The target was a Mor transcription activator domain-containing protein from Idiomarina.

Target sequence: MAIVTNSVWERELIAIVGEAGLLKLEDAWGGTYIHIHVTPQPELVEVIGQGAAQALTDEYGSFDIYIPTKLKRMKRNIAIRRDGKNTGVTLEALAAKYRLSTRRIKDILRETYDYNT

Starting antibody Fv, numbered sequentially along each chain: VH: QVQLVQSGAEVKKPGSSVKVSCKASGGNFRRQALSWVRQAPGQGLEWMGGIIPILGTTNYAQKFQGRVTITADESTSTAYMELSSLRSEDTAVYYCARDVRPYIPDSSYYIPGLDIWGQGTTVTVSS VL: QSALTQPASVSASPGQSITISCTGTSSDVIEYGPVSWYQQHPGKAPKLLIFDASYRASGVSHRFSGSKSGNTASLTISGLQAEDEADYYCSSSRGGLTLVFGTGTKVTVL

Predicted complex (target, then binder):
């Protein structure tokens, strides 16, 4: 699955840890800040591997960085659109499954992916 | 580890200027944004201004506009704050401190918090 | 320059919880601003506890928590200990390279 984003921060992260690395960061810490120590920490290495952990540490050691949730939202919205093609699926069923309002489900079914906004 | 080390205490006469240095060690200086904060004896914290060193972009609190100049030298990882036309009420401890988040080019900037502080520089203004 | 308003002092016994409020003169400074909280012991530089309203800085005890609602931000210290006796400052910003501090709160542990 290709990840497309215009977020400056997400592009910076992808350039450092790759798309797979960013998804792993989001699974572990999405929606929070994590502290990047001045040396690669075992917990970070376990999540994204030694090479990506070293690269992230070299660039952002000592800082706290925000881990986005945009890739998870893109994957969720793709799944909603796929499910929405099934015969007999209602907006209410999708809203319940994905824990969103029916208005938000309708908007997602009409939107393109979060590509340029 | 990352440290901010400031220049030593100064005793100054009214009407003169003081220039305080703040040397960063450890970490990636090109990602740092720095603030200067002062504290008069028995008083609270007062933000004076800040700098994004890689851009040279500065901003100053209105109270200090025209009297304060903040600069940085990326080659030495050092920021400077100069306060001119000193008065007795400028007697304070002057701190440098950095933004907890890295500077990211072309993104919206704001200061969510200052996590690393220098040790402080006492400036005494007396006749 | 405007300051954020904090109570001058708060006191409680060890083991109790306290909450320190921080209120701006305009809702766009607190409600939409990146509130941070600092602890300062006498003669020491301030220490960041909470940044961006609710995120605990690295190495800070989970006894410290931050929140905000409307034009008021709050720092809560649970399980109060003797070493928590210090001055506490909030700060926020309307954005960009700018910051304003609160008036400060002295916490006394009885």
């Amino acid at each position: 699955m290709a990840i497309v984003t215009n977020s400056v921060w997400e592009r910076e992260l992808i350039a450092i840890v790759g798309e797979a690395g960013l998804l792993k960061l989001e699974d572990a810490w999405g929606g929070t800040y994590i502290h990047i120590h001045v040396t690669p920490q075992p917990e970070l290495v376990e999540v994204i591997g030694q090479g990506a952990a070293q690269a992230l540490t070299d660039e952002y050691g000592s800082f706290d960085i925000y881990i986005p949730t945009k890739l998870k939202r893109m994957k969720r919205n793709i799944a909603i659109r796929r499910d929405g093609k099934n015969t007999g699926v209602t907006l209410e069923a999708l809203a319940a499954k994905y824990r969103l309002s029916t208005r938000r489900i309708k908007d997602i079914l009409r939107e393109t992916y979060d590509y340029n906004t | 580890q990352v440290q901010l080390v400031q220049s030593g205490a100064e005793v100054k006469k009214p009407g003169s200027s003081v220039k305080v240095s703040c040397k960063a060690s450890g970490g990636n200086f090109r990602r740092q944004a720095l603030s200067w904060v002062r504290q008069a004896p028995g008083q609270g914290l007062e933000w004076m201004g800040g700098i994004i060193p890689i851009l040279g972009t500065t901003n100053y609190a209105q109270k200090f506009q025209g009297r304060v100049t903040i600069t940085a030298d990326e080659s030495t990882s050092t920021a400077y704050m100069e306060l001119s036309s000193l008065r007795s009420e400028d007697t304070a401890v002057y701190y440098c401190a950095r933004d907890v988040r890295p500077y990211i080019p072309d993104s919206s900037y704001y200061i969510p918090g200052l996590d690393i502080w220098g040790q402080g520089t006492t400036v005494t203004v007396s006749s | 320059q405007s300051a954020l308003t904090q109570p001058a002092s708060v006191s409680a016994s060890p083991g109790q919880s306290i909450t320190i409020s921080c209120t701006g003169t305009s809702s766009d400074v607190i409600e939409y601003g990146p509130v941070s909280w600092y602890q300062q012991h006498p003669g020491k530089a301030p220490k960041l506890l909470i940044f961006d309203a609710s995120y605990r800085a690295s190495g800070v005890s989970h006894r410290f928590s931050g929140s905000k609602s409307g034009n008021t931000a709050s720092l809560t210290i649970s399980g109060l200990q003797a070493e928590d006796e210090a001055d506490y400052y909030c700060s926020s910003s309307r954005g960009g390279l700018t910051l304003v501090f609160g008036t400060g709160t002295k916490v006394t542990v009885l």

All structures and effects described here are predictions from modelling, and none has been checked by experiment.

The sequence containing VL F51S was predicted to bind the target more loosely than the starting design, which served as the first baseline. VL Phe51, a framework residue, had packed against target Tyr33 and Asp64, and with serine there the complex could not be placed with confidence. A small hydroxyl side chain probably could not cover the surface that the ring had buried.

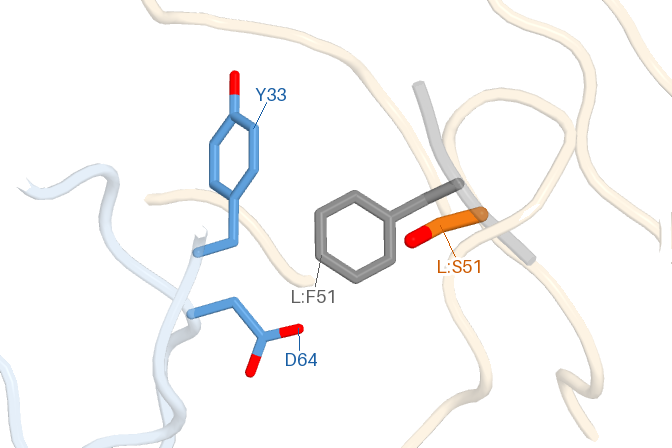
VL F51S beside target Tyr33 and Asp64, with the old side chain in gray, the new one in orange and target residues in blue. Each close-up shows one of several predicted models, with close polar atoms joined by dashes; a bond that most other predictions lack is treated as absent in the text.

Modelled engagement of the target by the VH R98W/VH I104F/VL Y55D variant waned sharply, leaving no reliable pose. In CDR-H3, VH Arg98 had hydrogen-bonded to the backbone and side chain of target Ser62 and rested on Phe63, while VH Ile104 had packed on target Trp9 and Tyr60. In CDR-L2, VL Tyr55 had lain against target Thr32 and Tyr33. Tryptophan lacks arginine's array of donors, phenylalanine needs more room than isoleucine, and aspartate trades a ring for a charge, so any of the three could have been responsible.

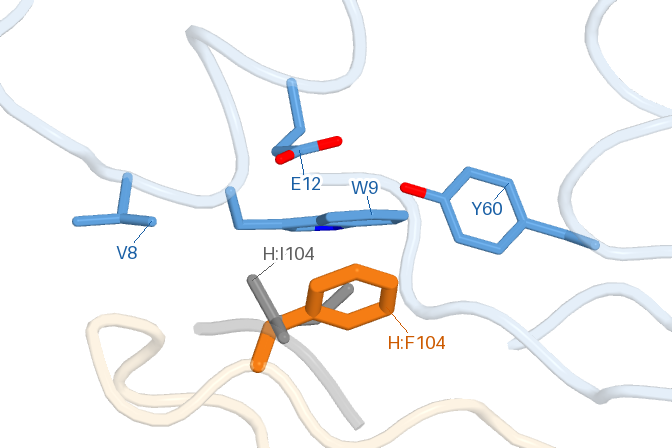
VH I104F, overlaid on the baseline pose, with target Val8, Trp9, Glu12 and Tyr60.

With VL Y55F applied, predicted binding was enhanced, and this became the baseline. Removing the hydroxyl cost a hydrogen bond to the backbone of target Gly31, but the ring still packed on Thr32 and Tyr33. The packing seemed to be what mattered, and the bond may not have repaid the cost of stripping water from the hydroxyl.

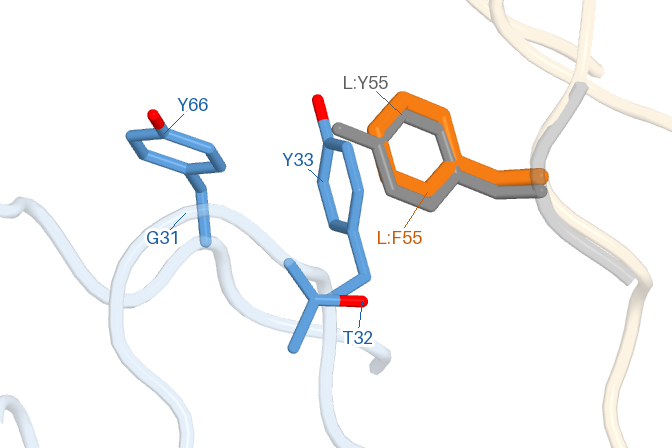
VL Y55F with target Gly31, Thr32, Tyr33 and Tyr66.

The VL L97F variant was computed to be a much worse binder than the baseline. Neither leucine nor phenylalanine at this CDR-L3 position made a consistent contact with the target, yet VL Phe55 lost its packing on target Thr32. The larger side chain may have disturbed neighbouring loops, although the contacts did little to explain so large a drop.

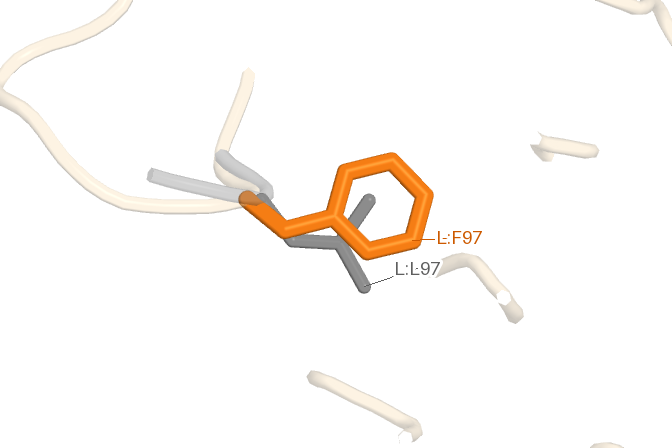
VL L97F, with no target residue near enough to be drawn.

VH R98Q left the modelled hold on the target far looser, with no dependable pose. This time the arginine had been replaced on its own. Glutamine can donate hydrogen bonds, but it is shorter and neutral, and probably could not both engage target Ser62 and lie against Phe63. Together with the tryptophan variant, this pointed to a need for arginine's particular reach and head group.

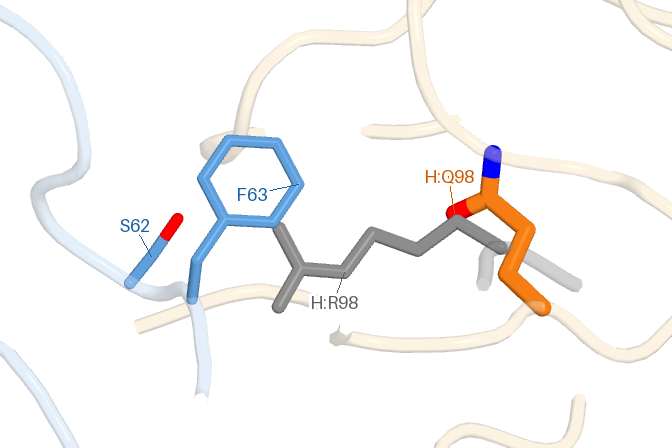
VH R98Q with target Ser62 and Phe63.

Predicted binding by the VH R101G/VH D106G/VL D52E variant trailed far behind that of the baseline, and its placement was uncertain. VH Arg101 had packed on target Tyr33, VH Asp106 had packed on target Val8, and VL Asp52 had hydrogen-bonded to that same tyrosine. Two glycines would remove packing surface and loosen CDR-H3, while glutamate's extra methylene could misplace the hydrogen bond. These effects could not be separated.

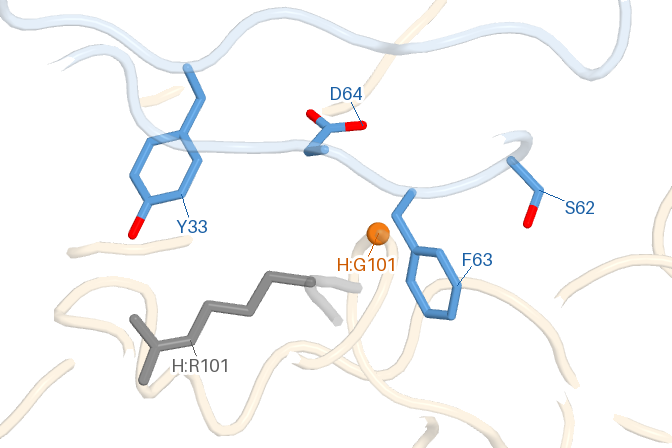
VH R101G, superimposed on the baseline pose, with target Tyr33, Ser62, Phe63 and Asp64.

The sequence containing VH D115E/VL F55Y bound much more loosely in the model and gave no trustworthy complex. VH Asp115, in CDR-H3, had only grazed target Ser62, and the VL change restored the less favoured tyrosine beside target Thr32 and Tyr33. Since the starting design had tolerated that tyrosine, the longer glutamate was a suspect, perhaps through repulsion from target Asp64, but it was never tried alone.

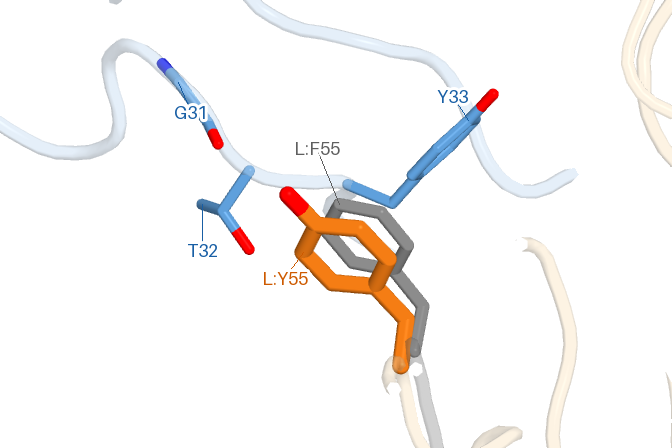
VL F55Y, overlaid on the baseline pose, with target Gly31, Thr32 and Tyr33.

Predicted engagement by the VL F55N variant waned. Asparagine still touched target Tyr33 but no longer packed on Thr32, and VH Asp115 now lay close to the like-charged target Asp64. A small amide appeared to be a poor substitute for a broad nonpolar ring here.

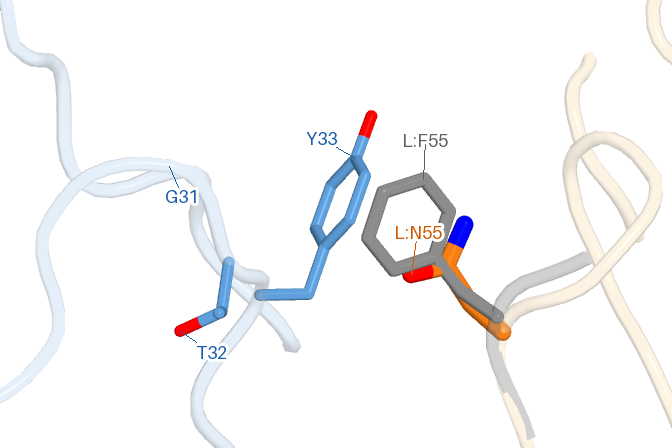
VL F55N with target Gly31, Thr32 and Tyr33.

With VH P102G applied, computed binding was greatly reduced. This CDR-H3 proline had nestled among target Tyr60, Phe63 and Ile65, whereas glycine merely brushed Phe63. Packing was also lost between VH Arg31 and target Glu59, VH Arg98 and target Ser62, and VL Ser58 and target His35, and new contacts with target Glu12 and Tyr33 did not compensate. Proline probably both filled a hydrophobic patch and held the loop in shape.

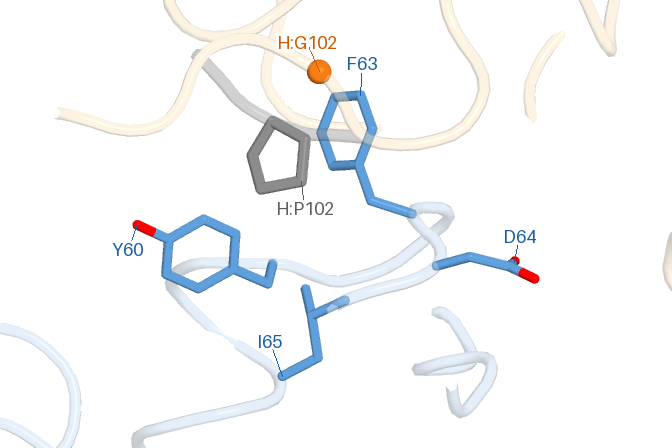
VH P102G with target Tyr60, Phe63, Asp64 and Ile65.

The VH R31H/VH P105I variant was a better predicted binder and became the baseline. In CDR-H1, VH Arg31 had formed salt bridges with target Glu12 and Glu59 and a hydrogen bond with Tyr60. Histidine gave these up, but hydrogen-bonded to Glu59 and kept the packing on Glu59, Tyr60 and Phe63. VH Ile105, like the proline before it, only skimmed target Val8, and VH Arg101 gained a hydrogen bond to target Tyr33. Neither change could be credited alone, but the two salt bridges were apparently dispensable in this combination.

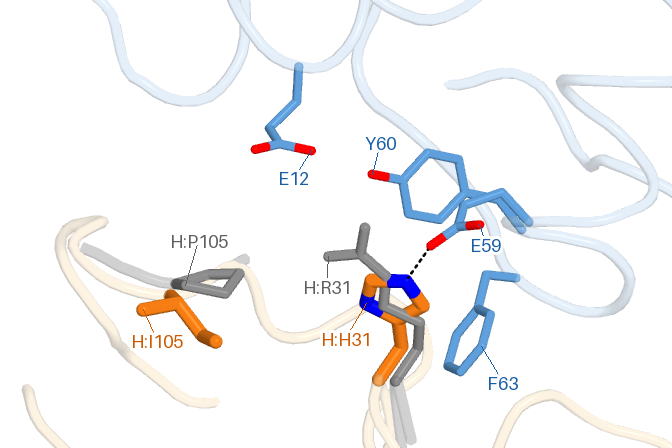
VH R31H/VH P105I with target Glu12, Glu59, Tyr60 and Phe63.

VH R101V tightened the predicted hold on the target and was carried forward. Valine lost arginine's hydrogen bond to target Tyr33 but still packed on the ring, and VL Asp52 now packed there too. A compact, branched side chain may have supplied the useful contact with less flexibility to lose on binding.

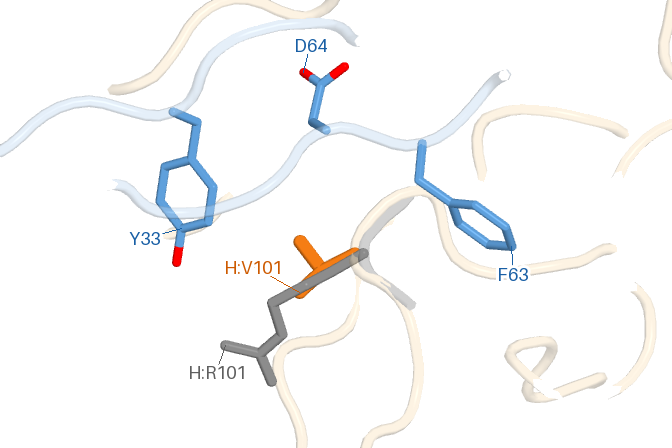
VH R101V with target Tyr33, Phe63 and Asp64.

Modelled binding by the VH Q32A/VH I54K/VH P112H variant surpassed that of the baseline, which it replaced. VH Ala32 made less contact with target Phe63 than the glutamine had, VH position 54 in CDR-H2 had no consistent contact before or after, and VH His112 in CDR-H3 just reached target Tyr33. The gains lay elsewhere: VH His31 bonded to the backbone of target Glu59, VH Val101 packed on target Asp64, and VH Pro102 on target Trp9, although VH Ile104 left target Tyr60. The loops seemed to have settled differently, with no single change clearly responsible.

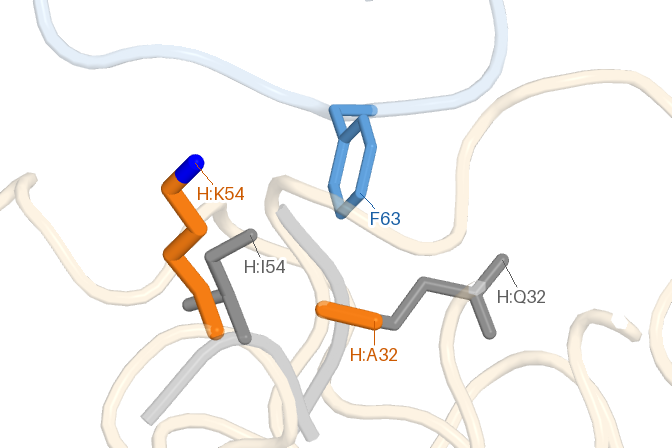
VH Q32A/VH I54K with target Phe63.

The sequence containing VH V100F/VL S58Q was expected to bind more loosely. VH Phe100 kept valine's packing and backbone-to-backbone hydrogen bond with target Asp64, and VL Gln58 packed on target His35 as serine had. However, VH Val101, Pro102 and Ile104 lost their packing on target Asp64, Trp9 and Glu12 respectively, with Ile104 meeting Val8 instead. The added bulk at one or both sites may have shifted CDR-H3.

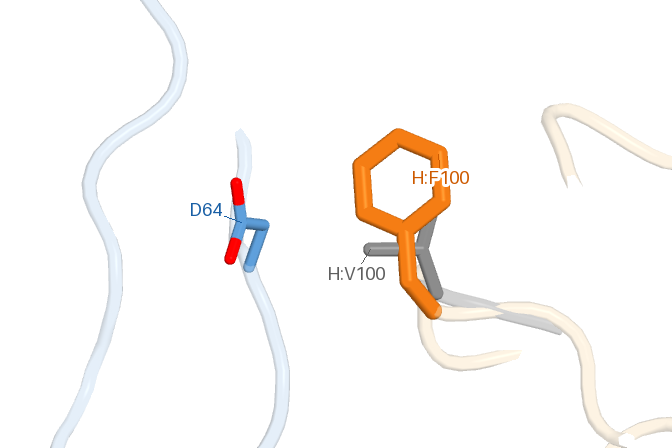
VH V100F with target Asp64.

Computed engagement by the VH V101L/VH H112R/VL F55M variant fell steeply. VH Leu101 retained the contacts with target Tyr33 and Asp64, and VH Arg112 gained a hydrogen bond to Tyr33, but VL Met55 left target Thr32 and scarcely reached Tyr33. VH Ile104 moved from target Glu12 back to Tyr60, VH Pro102 lost target Trp9, and VH His31 lost its bond to the target Glu59 backbone. Losing the VL ring plausibly contributed, as with asparagine, though the other changes may have shared the blame.

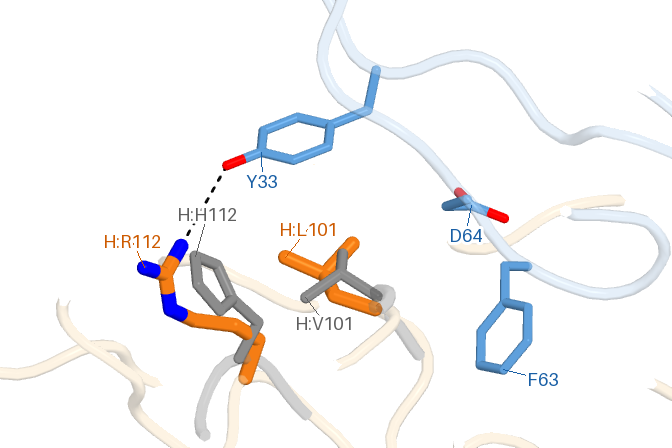
VH V101L/VH H112R with target Tyr33, Phe63 and Asp64.

With VH H112F applied, predicted binding was roughly maintained, and the baseline kept its histidine. Phenylalanine packed on target Tyr33, which histidine had only grazed. That tyrosine already had several partners, so another may have added little.

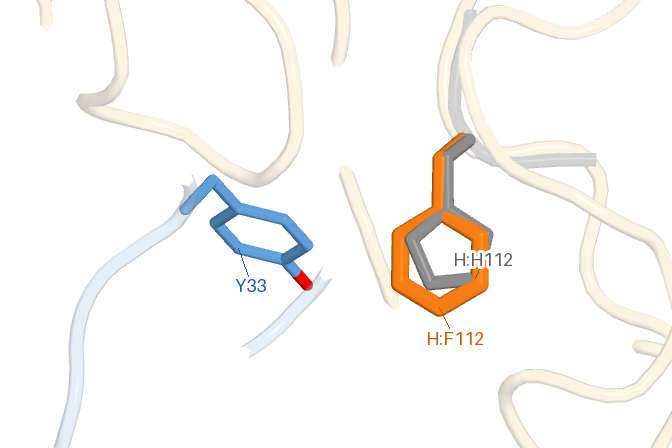
VH H112F with target Tyr33.

The best design overall therefore carried VH R31H/Q32A/I54K/R101V/P105I/P112H and VL Y55F. It was predicted to bind far better than the start, with a confidently modelled interface in which VH Ile105 had come to pack on target Trp9, Ile65 and Tyr66.

Its sequence was: VH: QVQLVQSGAEVKKPGSSVKVSCKASGGNFRHAALSWVRQAPGQGLEWMGGIIPKLGTTNYAQKFQGRVTITADESTSTAYMELSSLRSEDTAVYYCARDVVPYIIDSSYYIHGLDIWGQGTTVTVSS VL: QSALTQPASVSASPGQSITISCTGTSSDVIEYGPVSWYQQHPGKAPKLLIFDASFRASGVSHRFSGSKSGNTASLTISGLQAEDEADYYCSSSRGGLTLVFGTGTKVTVL

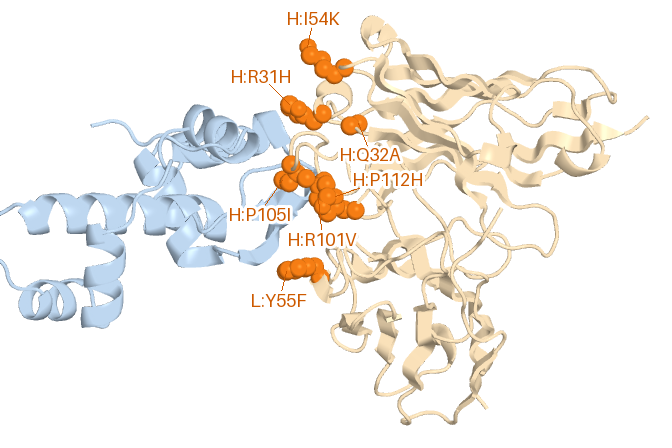
The whole final complex, with the target in pale blue, the binder in pale orange and side chains that differ from the start as orange spheres.

The predictions favoured a binder that gripped the target strand from Ser62 to Tyr66 with CDR-H3: arginine at VH 98 for Ser62 and Phe63, a backbone hydrogen bond from VH Val100 to Asp64, and proline at VH 102 among Trp9, Tyr60, Phe63 and Ile65. Isoleucines at VH 104 and 105 extended that nonpolar cover, while VH Arg30 and His31 supplied polar partners for target Glu59. Around target Tyr33, the models preferred phenylalanines at VL 51 and 55 and a compact valine at VH 101, with VL Asp52 providing a hydrogen bond. They disfavoured small polar replacements for those rings, the loss of VH Arg98 or Pro102, and extra bulk at VL 97, away from the target. Well-fitted packing generally seemed to matter more than additional hydrogen bonds or salt bridges.